The target is the large ribosomal RNA subunit accumulation protein YceD, from Alcaligenaceae.

Target sequence: MQPTQYLLDTAAFTRNGEVFAAQSPIFDFKRALEGLPAQKDQSLSWSMQGSVDTAGQEFLTITLTGFVVLTCQRCMQDFDYPIDAKNQVLVVDNELELDIDADDPDAIERILGAVQLNALDLVEDELILSLPYVPRHTECPHLPEALAVQDEEAEDEKPNPFAVLSQLKKS

Starting minibinder sequence: PSLAEIAGLWDEAEERQPGWARRNLKAKSAQRRYRRQFRELKEEYKRAAESGALPARVYLRTALYFLRRFAQ

Predicted starting complex, target first:
Amino acid sequence: MQPTQYLLDTAAFTRNGEVFAAQSPIFDFKRALEGLPAQKDQSLSWSMQGSVDTAGQEFLTITLTGFVVLTCQRCMQDFDYPIDAKNQVLVVDNELELDIDADDPDAIERILGAVQLNALDLVEDELILSLPYVPRHTECPHLPEALAVQDEEAEDEKPNPFAVLSQLKKS
Amino acid sequence: PSLAEIAGLWDEAEERQPGWARRNLKAKSAQRRYRRQFRELKEEYKRAAESGALPARVYLRTALYFLRRFAQ
């Protein structure tokens, strides 16, 4: 599904300081759902805000909140994983600028401006990047002792330091 | 398998990741961020396994999980 209501002109959107916000059914995010368990028919709330700084640089700020059902890789049970993501990207007007500082994790991300940018595509990218690489409960439901022994490598419930790289709210 | 053999499986998963990222992420910057994050995860798991903080079975199981995930 490609709803036309999410198409925006990045130059106008940023210069006018526009905000677009929506609640989208989880099933609008087909790329993000690949390989995930059945969802609960929930929606994700998202927003996109345009802005321009004093130097004239154009930005899009993306927020995304809600939850996604994931399968815990420690206990193999499904759970609600909270989503609370925010990212800001710099809008550039030529493809050569996309590569500037591309290898620097501290540099702002760059996207190519467009007259018909699909905001939902960017939000879905952020959703995919917000999902932990190895999903786990913060605390698994109490397991029978026999099941806990079968998966002892993950039983100490130490935070997965790798899961917090871009998911900071509930680690 | 030895830790070196398991590290090889992680390297194989990393080789598959750009293809998966191109199919599943629209923005070039998103693809780069995902690739960088996977490389960092790979190195952190390797260090944890070598230090003994991560059991070798979990190191192996996680490599196999990514090999399956990135095969599609």

All structures and outcomes described here are computed predictions, and none has been measured in an experiment.

What happens when the starting binder takes Asn24→Leu and Arg33→Phe together? Asn24 has a backbone hydrogen bond with target Arg31. Arg33 forms salt bridges with target Glu109 and Glu126, hydrogen-bonds to Asn87 and lies against Leu129.

Result: Predicted affinity decreases sharply, and the binder cannot be placed reliably. Losing a positive charge between glutamates is a likely cause, though the substitutions are not tested separately. The starting sequence remains the best design so far, and each step builds on it until one comes out ahead.

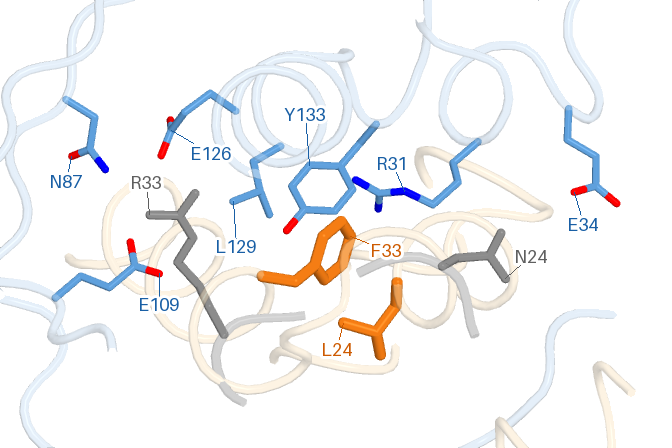
Binder Asn24→Leu and Arg33→Phe near target Arg31, Asn87, Glu109 and Glu126, with old side chains in gray, new ones in orange and target residues in blue. These views use one predicted model apiece and draw its polar contacts as dashes; the description keeps to bonds found in a majority of the models.

How does the binder fare with Tyr34→Val and Gln37→Met, both in its second helix? Tyr34 rests against target Leu129 and Tyr133, which Gln37 only grazes.

Result: The pair comes out far behind in the prediction. Val34 keeps a backbone hydrogen bond with target Tyr133 but loses the ring's packing, and the binder shifts, breaking its Arg33 salt bridge to target Glu126. Valine may be too short to cover this patch, although Met37 could contribute.

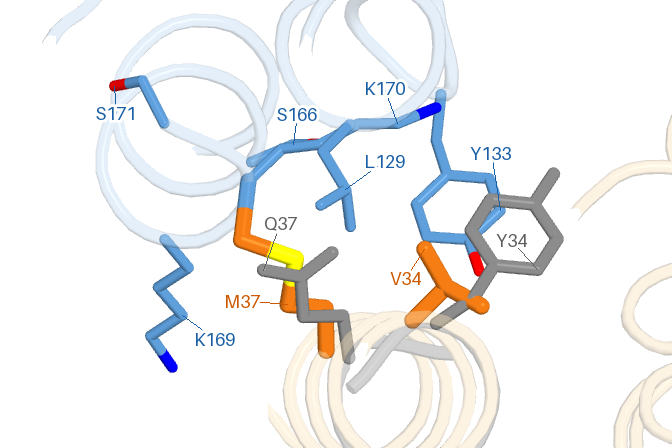
Binder Tyr34→Val and Gln37→Met, with target Leu129 and Tyr133.

What do Arg33→Val and Tyr45→Leu do to the binder? Arg33 pairs with target Glu109 and Glu126, while Tyr45, farther along the second helix, just brushes target Val134.

Result: They are predicted to be very damaging, and no dependable binding arrangement emerges. Both hydrophobic replacements of Arg33 fare badly, suggesting that its charge and reach matter, but each comes with another substitution.

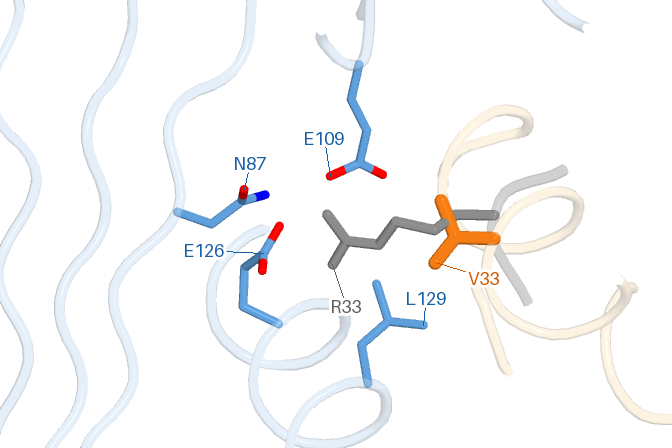
Binder Arg33→Val, with target Asn87, Glu109, Glu126 and Leu129.

What is the effect of Ser29→Asp? This serine, near the start of the binder's second helix, sits against target Glu109.

Result: Predicted affinity decreases steeply. The binder moves, and Asp29 gains a hydrogen bond to the backbone of target Arg110 while still touching Glu109. Repulsion between the neighboring carboxylates probably outweighs the new bond.

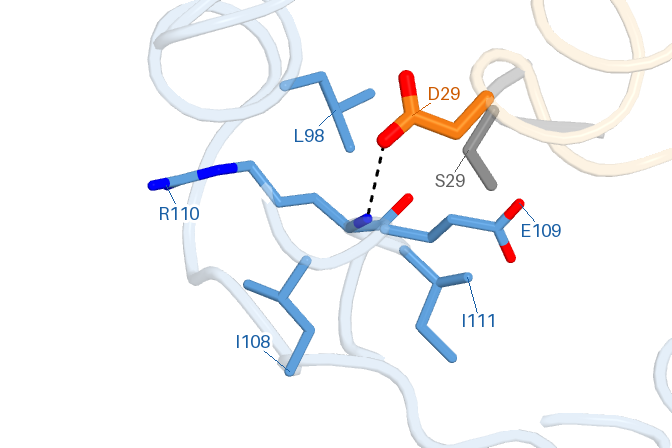
Binder Ser29→Asp, with target Glu109, Arg110 and Ile111.

What about Lys26→Pro, in the loop between the binder's first two helices? Lys26 lies against target Arg31 and Asp121 and makes a backbone hydrogen bond to Asp125.

Result: This design falls far behind in the prediction. Pro26 hardly reaches the target, and the displaced binder also loses the Ala27 backbone bond to target Asp125 and the Lys28 salt bridge to target Asp99. Proline lacks an amide hydrogen and restricts the backbone, which likely disrupts the loop's hold on Asp125.

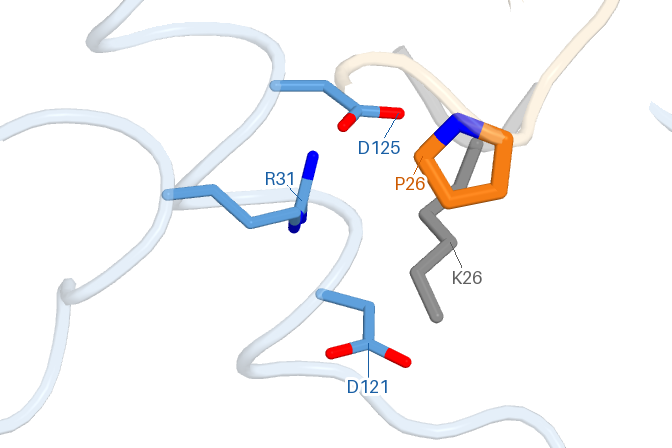
Binder Lys26→Pro, with target Arg31, Asp121 and Asp125.

How does the same binder loop respond to Leu25→Ala? The leucine nestles against target Asp125 and Ile128.

Result: The substitution is predicted to be severely damaging, leaving the binder's placement uncertain. Alanine's methyl group presumably offers too little hydrophobic surface to seat the loop.

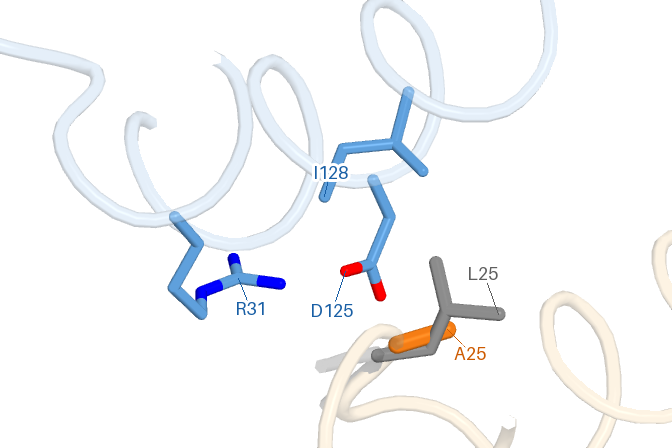
Binder Leu25→Ala, with target Arg31, Asp125 and Ile128.

What follows from Phe38→Tyr in the binder's second helix? Phe38 leans on target Tyr133.

Result: Predicted affinity decreases. Tyr38 touches the same residue, so the contacts do not explain the loss. One possibility is that the added hydroxyl is costly to shield from water.

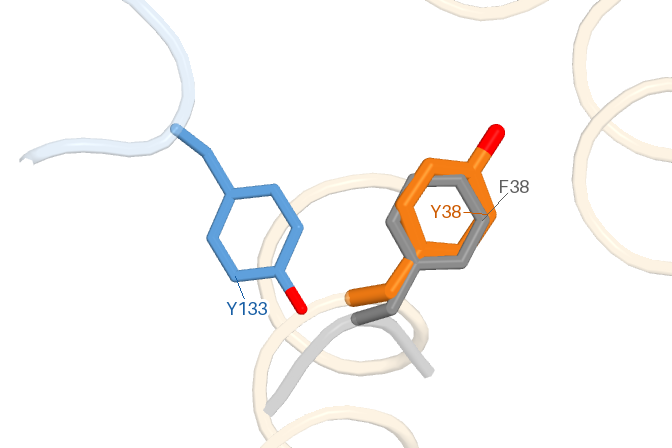
Binder Phe38→Tyr, with target Tyr133.

What does Lys28→His change? At the beginning of the binder's second helix, Lys28 forms a salt bridge with target Asp99.

Result: The variant comes out behind in the prediction. His28 makes no lasting contact with the target, although binder Arg57 now touches target Gln150. Being shorter and mostly uncharged, histidine is probably a poorer partner for the aspartate.

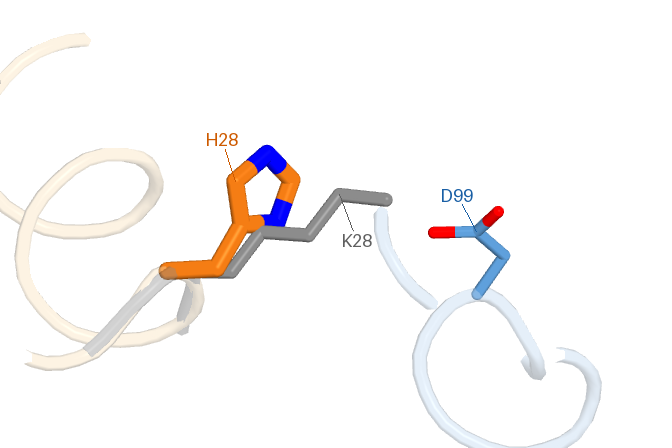
Binder Lys28→His, with target Asp99.

How do Leu25→Phe and Ser29→Pro work together in the binder? Leu25 contacts target Asp125 and Ile128, and Ser29 contacts target Glu109.

Result: There is a large decrease in predicted affinity. The binder repositions, with Phe25 also reaching target Leu129 and Pro29 also reaching target Arg110. The ring may be too bulky, or the proline may strain the start of the helix; this step cannot distinguish the two.

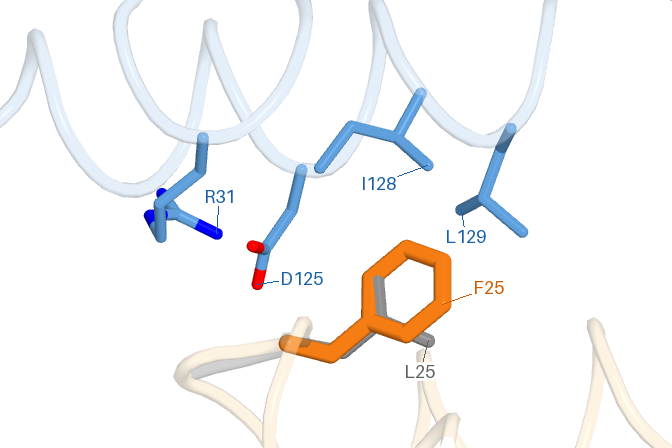
Binder Leu25→Phe, with target Asp125, Ile128 and Leu129.

What comes of Ala30→Ile? This small residue in the binder's second helix sits against target Asp125.

Result: Isoleucine is predicted to be highly damaging, and no convincing complex is found. The helix probably approaches the target too closely here to fit a larger, branched side chain.

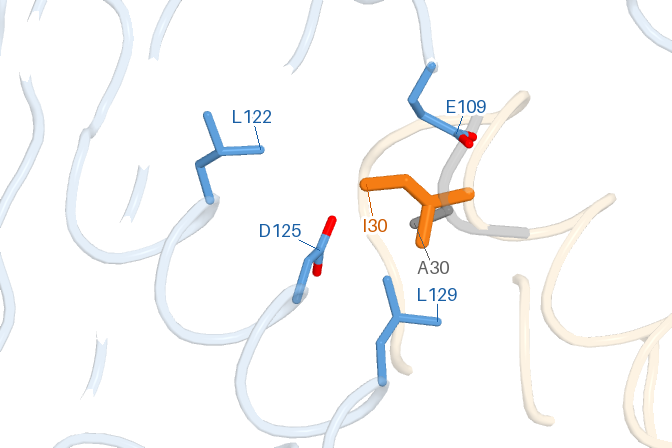
Binder Ala30→Ile, with target Glu109, Leu122, Asp125 and Leu129.

Where do Lys26→Ile and Tyr45→Met leave the binder? Lys26 touches target Arg31 and Asp121 and bonds through its backbone to Asp125, while Tyr45 only skims target Val134.

Result: They leave it behind in the prediction. Ile26 preserves those contacts as the binder shifts, and Met45 has no consistent partner. Removing a positive charge near target Asp121 may be the cost, but an effect of Met45 cannot be excluded.

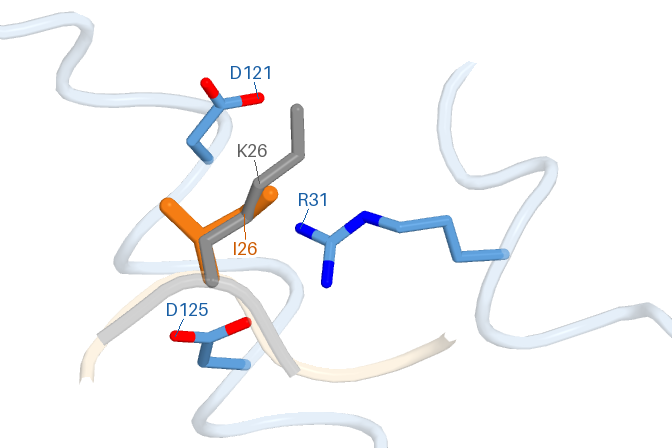
Binder Lys26→Ile, with target Arg31, Asp121 and Asp125.

What happens with Glu44→Tyr, late in the binder's second helix? Glu44 makes only glancing contact with target Pro161.

Result: The predicted affinity decreases. Tyr44 settles against target Pro161 and hydrogen-bonds to the backbone of Pro159. Elsewhere, binder Arg57 meets target Gln150, but binder Lys28 loses its salt bridge to target Asp99. The added peripheral contacts seem to offer too little in exchange.

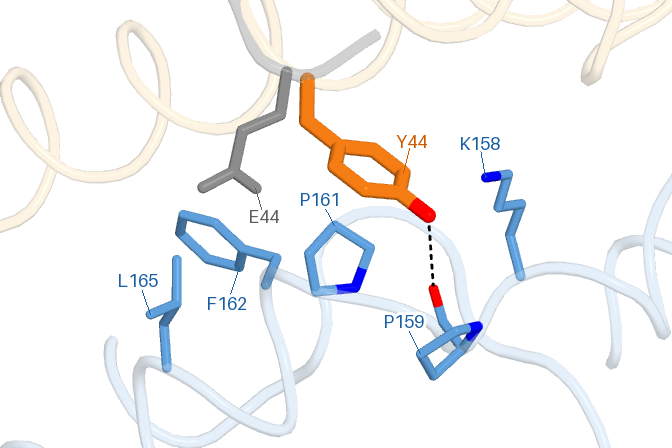
Binder Glu44→Tyr, with target Pro159, Pro161 and Phe162.

How does Leu41→Arg compare with the best design so far? Leu41, on the binder's second helix, lies against the rings of target Tyr133 and Phe162.

Result: It is predicted to be damaging. Arg41 only grazes target Tyr133, the binder moves, and its Lys28 salt bridge to target Asp99 disappears. A charged side chain likely suits this aromatic surface less well than leucine does.

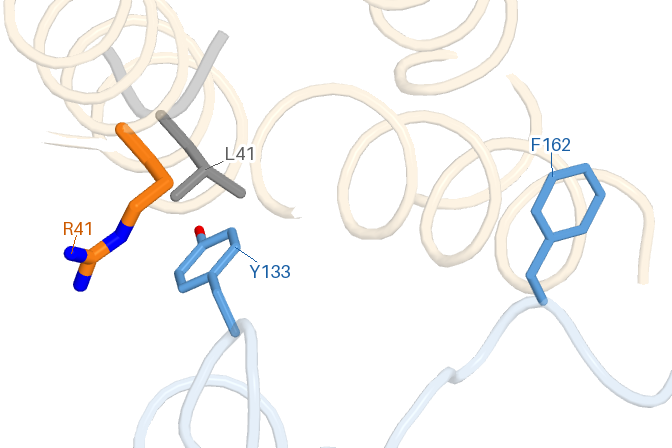
Binder Leu41→Arg, with target Tyr133 and Phe162.

What difference does Arg32→Lys make in the same helix? Binder Arg32 forms a salt bridge with target Asp99, hydrogen-bonds to the backbone of Leu98 and touches Ala102.

Result: Lysine comes out behind in the prediction, retaining only the salt bridge. As the binder shifts, its Lys28 parts from target Asp99 and its Arg33 loses packing against target Glu109. Charge alone appears insufficient, perhaps because arginine's broad guanidinium group can engage several partners at once.

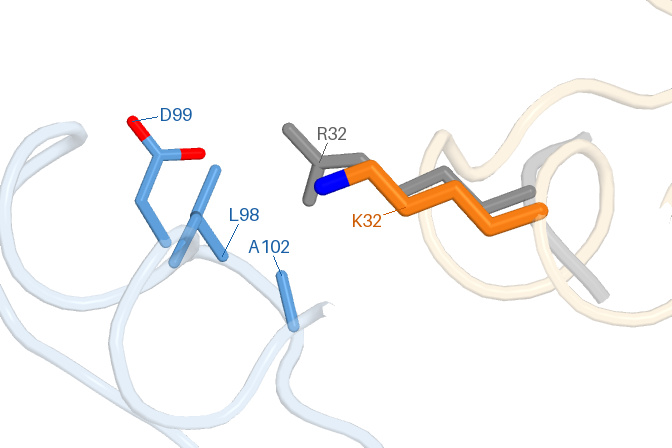
Binder Arg32→Lys, with target Leu98, Asp99 and Ala102.

What if the binder combines Leu25→Ala with Arg36→Ile? Leu25 meets target Asp125 and Ile128, and Arg36, in the second helix, rests on target Pro105.

Result: Predicted affinity decreases greatly, with no trustworthy placement of the binder. Leu25→Ala does this on its own, so little can be inferred about Ile36.

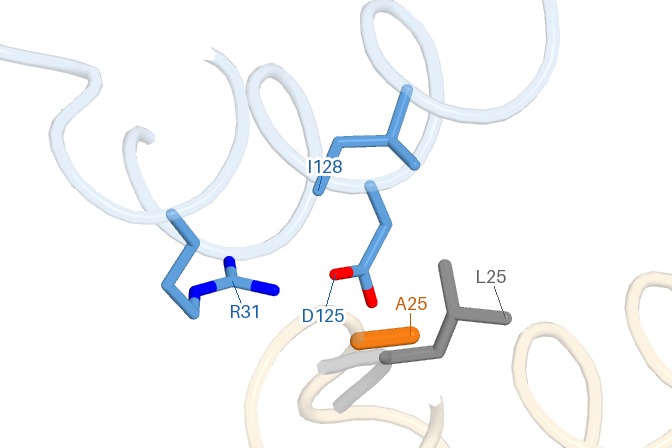
Binder Leu25→Ala, with target Arg31, Asp125 and Ile128.

What does Leu25→Val do in the binder's loop? The leucine it replaces lies against target Asp125 and Ile128.

Result: Predicted affinity increases, making this the best design so far, and Val25 is carried forward. Valine keeps leucine's contacts and adds target Leu129. The binder resettles, bringing its Tyr34 against target Ile128 and its Arg69 into a hydrogen bond with the backbone of target Tyr133, although its Lys26 nears the like charge of target Arg31. Valine may be compact enough to allow a closer fit while supplying the hydrophobic surface that alanine lacks.

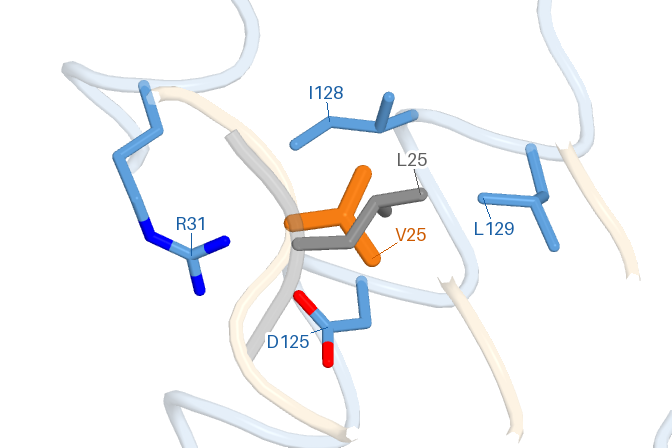
Binder Leu25→Val, with target Asp125, Ile128 and Leu129.

How does the Val25 binder respond to Phe38→Tyr and Leu41→Gln? Both original side chains rest against target Tyr133.

Result: The pair is predicted to be strongly damaging and is not kept. The binder shifts, yet both new residues still touch target Tyr133, so the contacts offer no clear explanation. Added polarity around the ring is a plausible cause, consistent with the earlier Phe38→Tyr and Leu41→Arg steps.

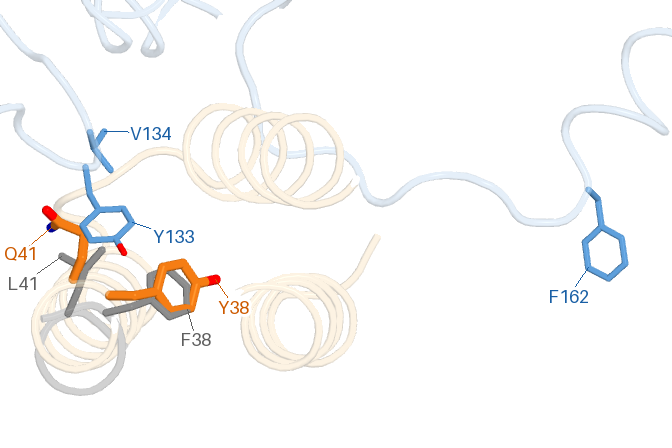
Binder Phe38→Tyr and Leu41→Gln, with target Tyr133, Val134 and Phe162.

What do Ala53→Asn and Phe66→Leu do to the Val25 binder? Ala53 sits in a loop with no regular target contact, while Phe66, in the third helix, lies against target Tyr133 and Val134.

Result: The pair comes out ahead in the prediction, and both substitutions are kept. Asn53 does not engage the target, Leu66 retains phenylalanine's partners, and binder Thr62 and Tyr65 now meet target Val134. The smaller leucine may let the third helix lie closer, though its effect is not separated from that of Asn53.

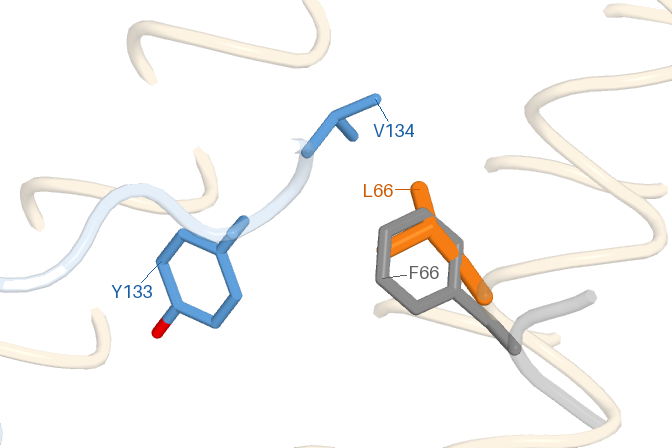
Binder Phe66→Leu, with target Tyr133 and Val134.

Which design is best overall? It carries Leu25→Val, Ala53→Asn and Phe66→Leu, and it comes out far ahead of the starting binder in the prediction, with a confidently modelled interface.

Final sequence: PSLAEIAGLWDEAEERQPGWARRNVKAKSAQRRYRRQFRELKEEYKRAAESGNLPARVYLRTALYLLRRFAQ

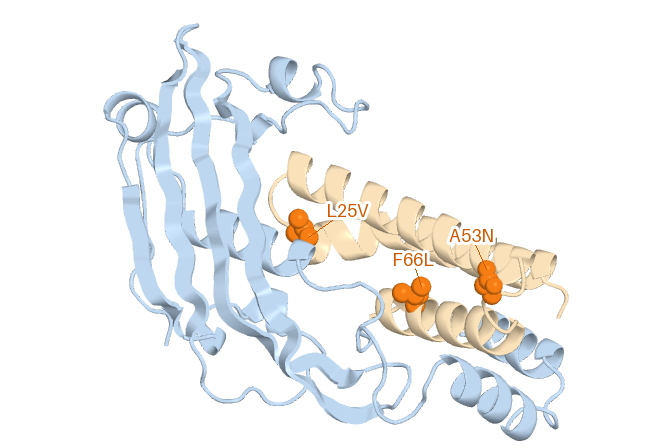
The whole final complex, with the target in pale blue, the binder in pale orange and the side chains that differ from the start as orange spheres.

What does this target want from a binder? The predictions favor a loop whose backbone, at binder positions 26 and 27, hydrogen-bonds to target Asp125. Beside it they favor a compact hydrophobic residue at position 25, with valine the best of those tried against target Ile128 and Leu129, and a small one, alanine, at position 30.

Along the target's acidic surface, the predictions favor long, positive side chains. In the final model, binder Lys26 pairs with target Asp121, binder Arg32 with target Asp99, and binder Arg33 with target Glu109 and Glu126. Lysine is also preferred to histidine at binder position 28, although its salt bridge is not among the final contacts. Around target Tyr133 and Val134, the preference is for aromatic and aliphatic packing, supplied by binder Tyr34, Phe38, Leu41 and Leu66.

In the binder, the predictions argue against alanine at 25, proline at 26, a negative charge at 29, bulk at 30, lysine in place of Arg32, and added polarity at 38 or 41. Hydrophobic replacements for Arg33 and a shorter residue at 34 also look unfavorable, though that evidence comes only from paired substitutions.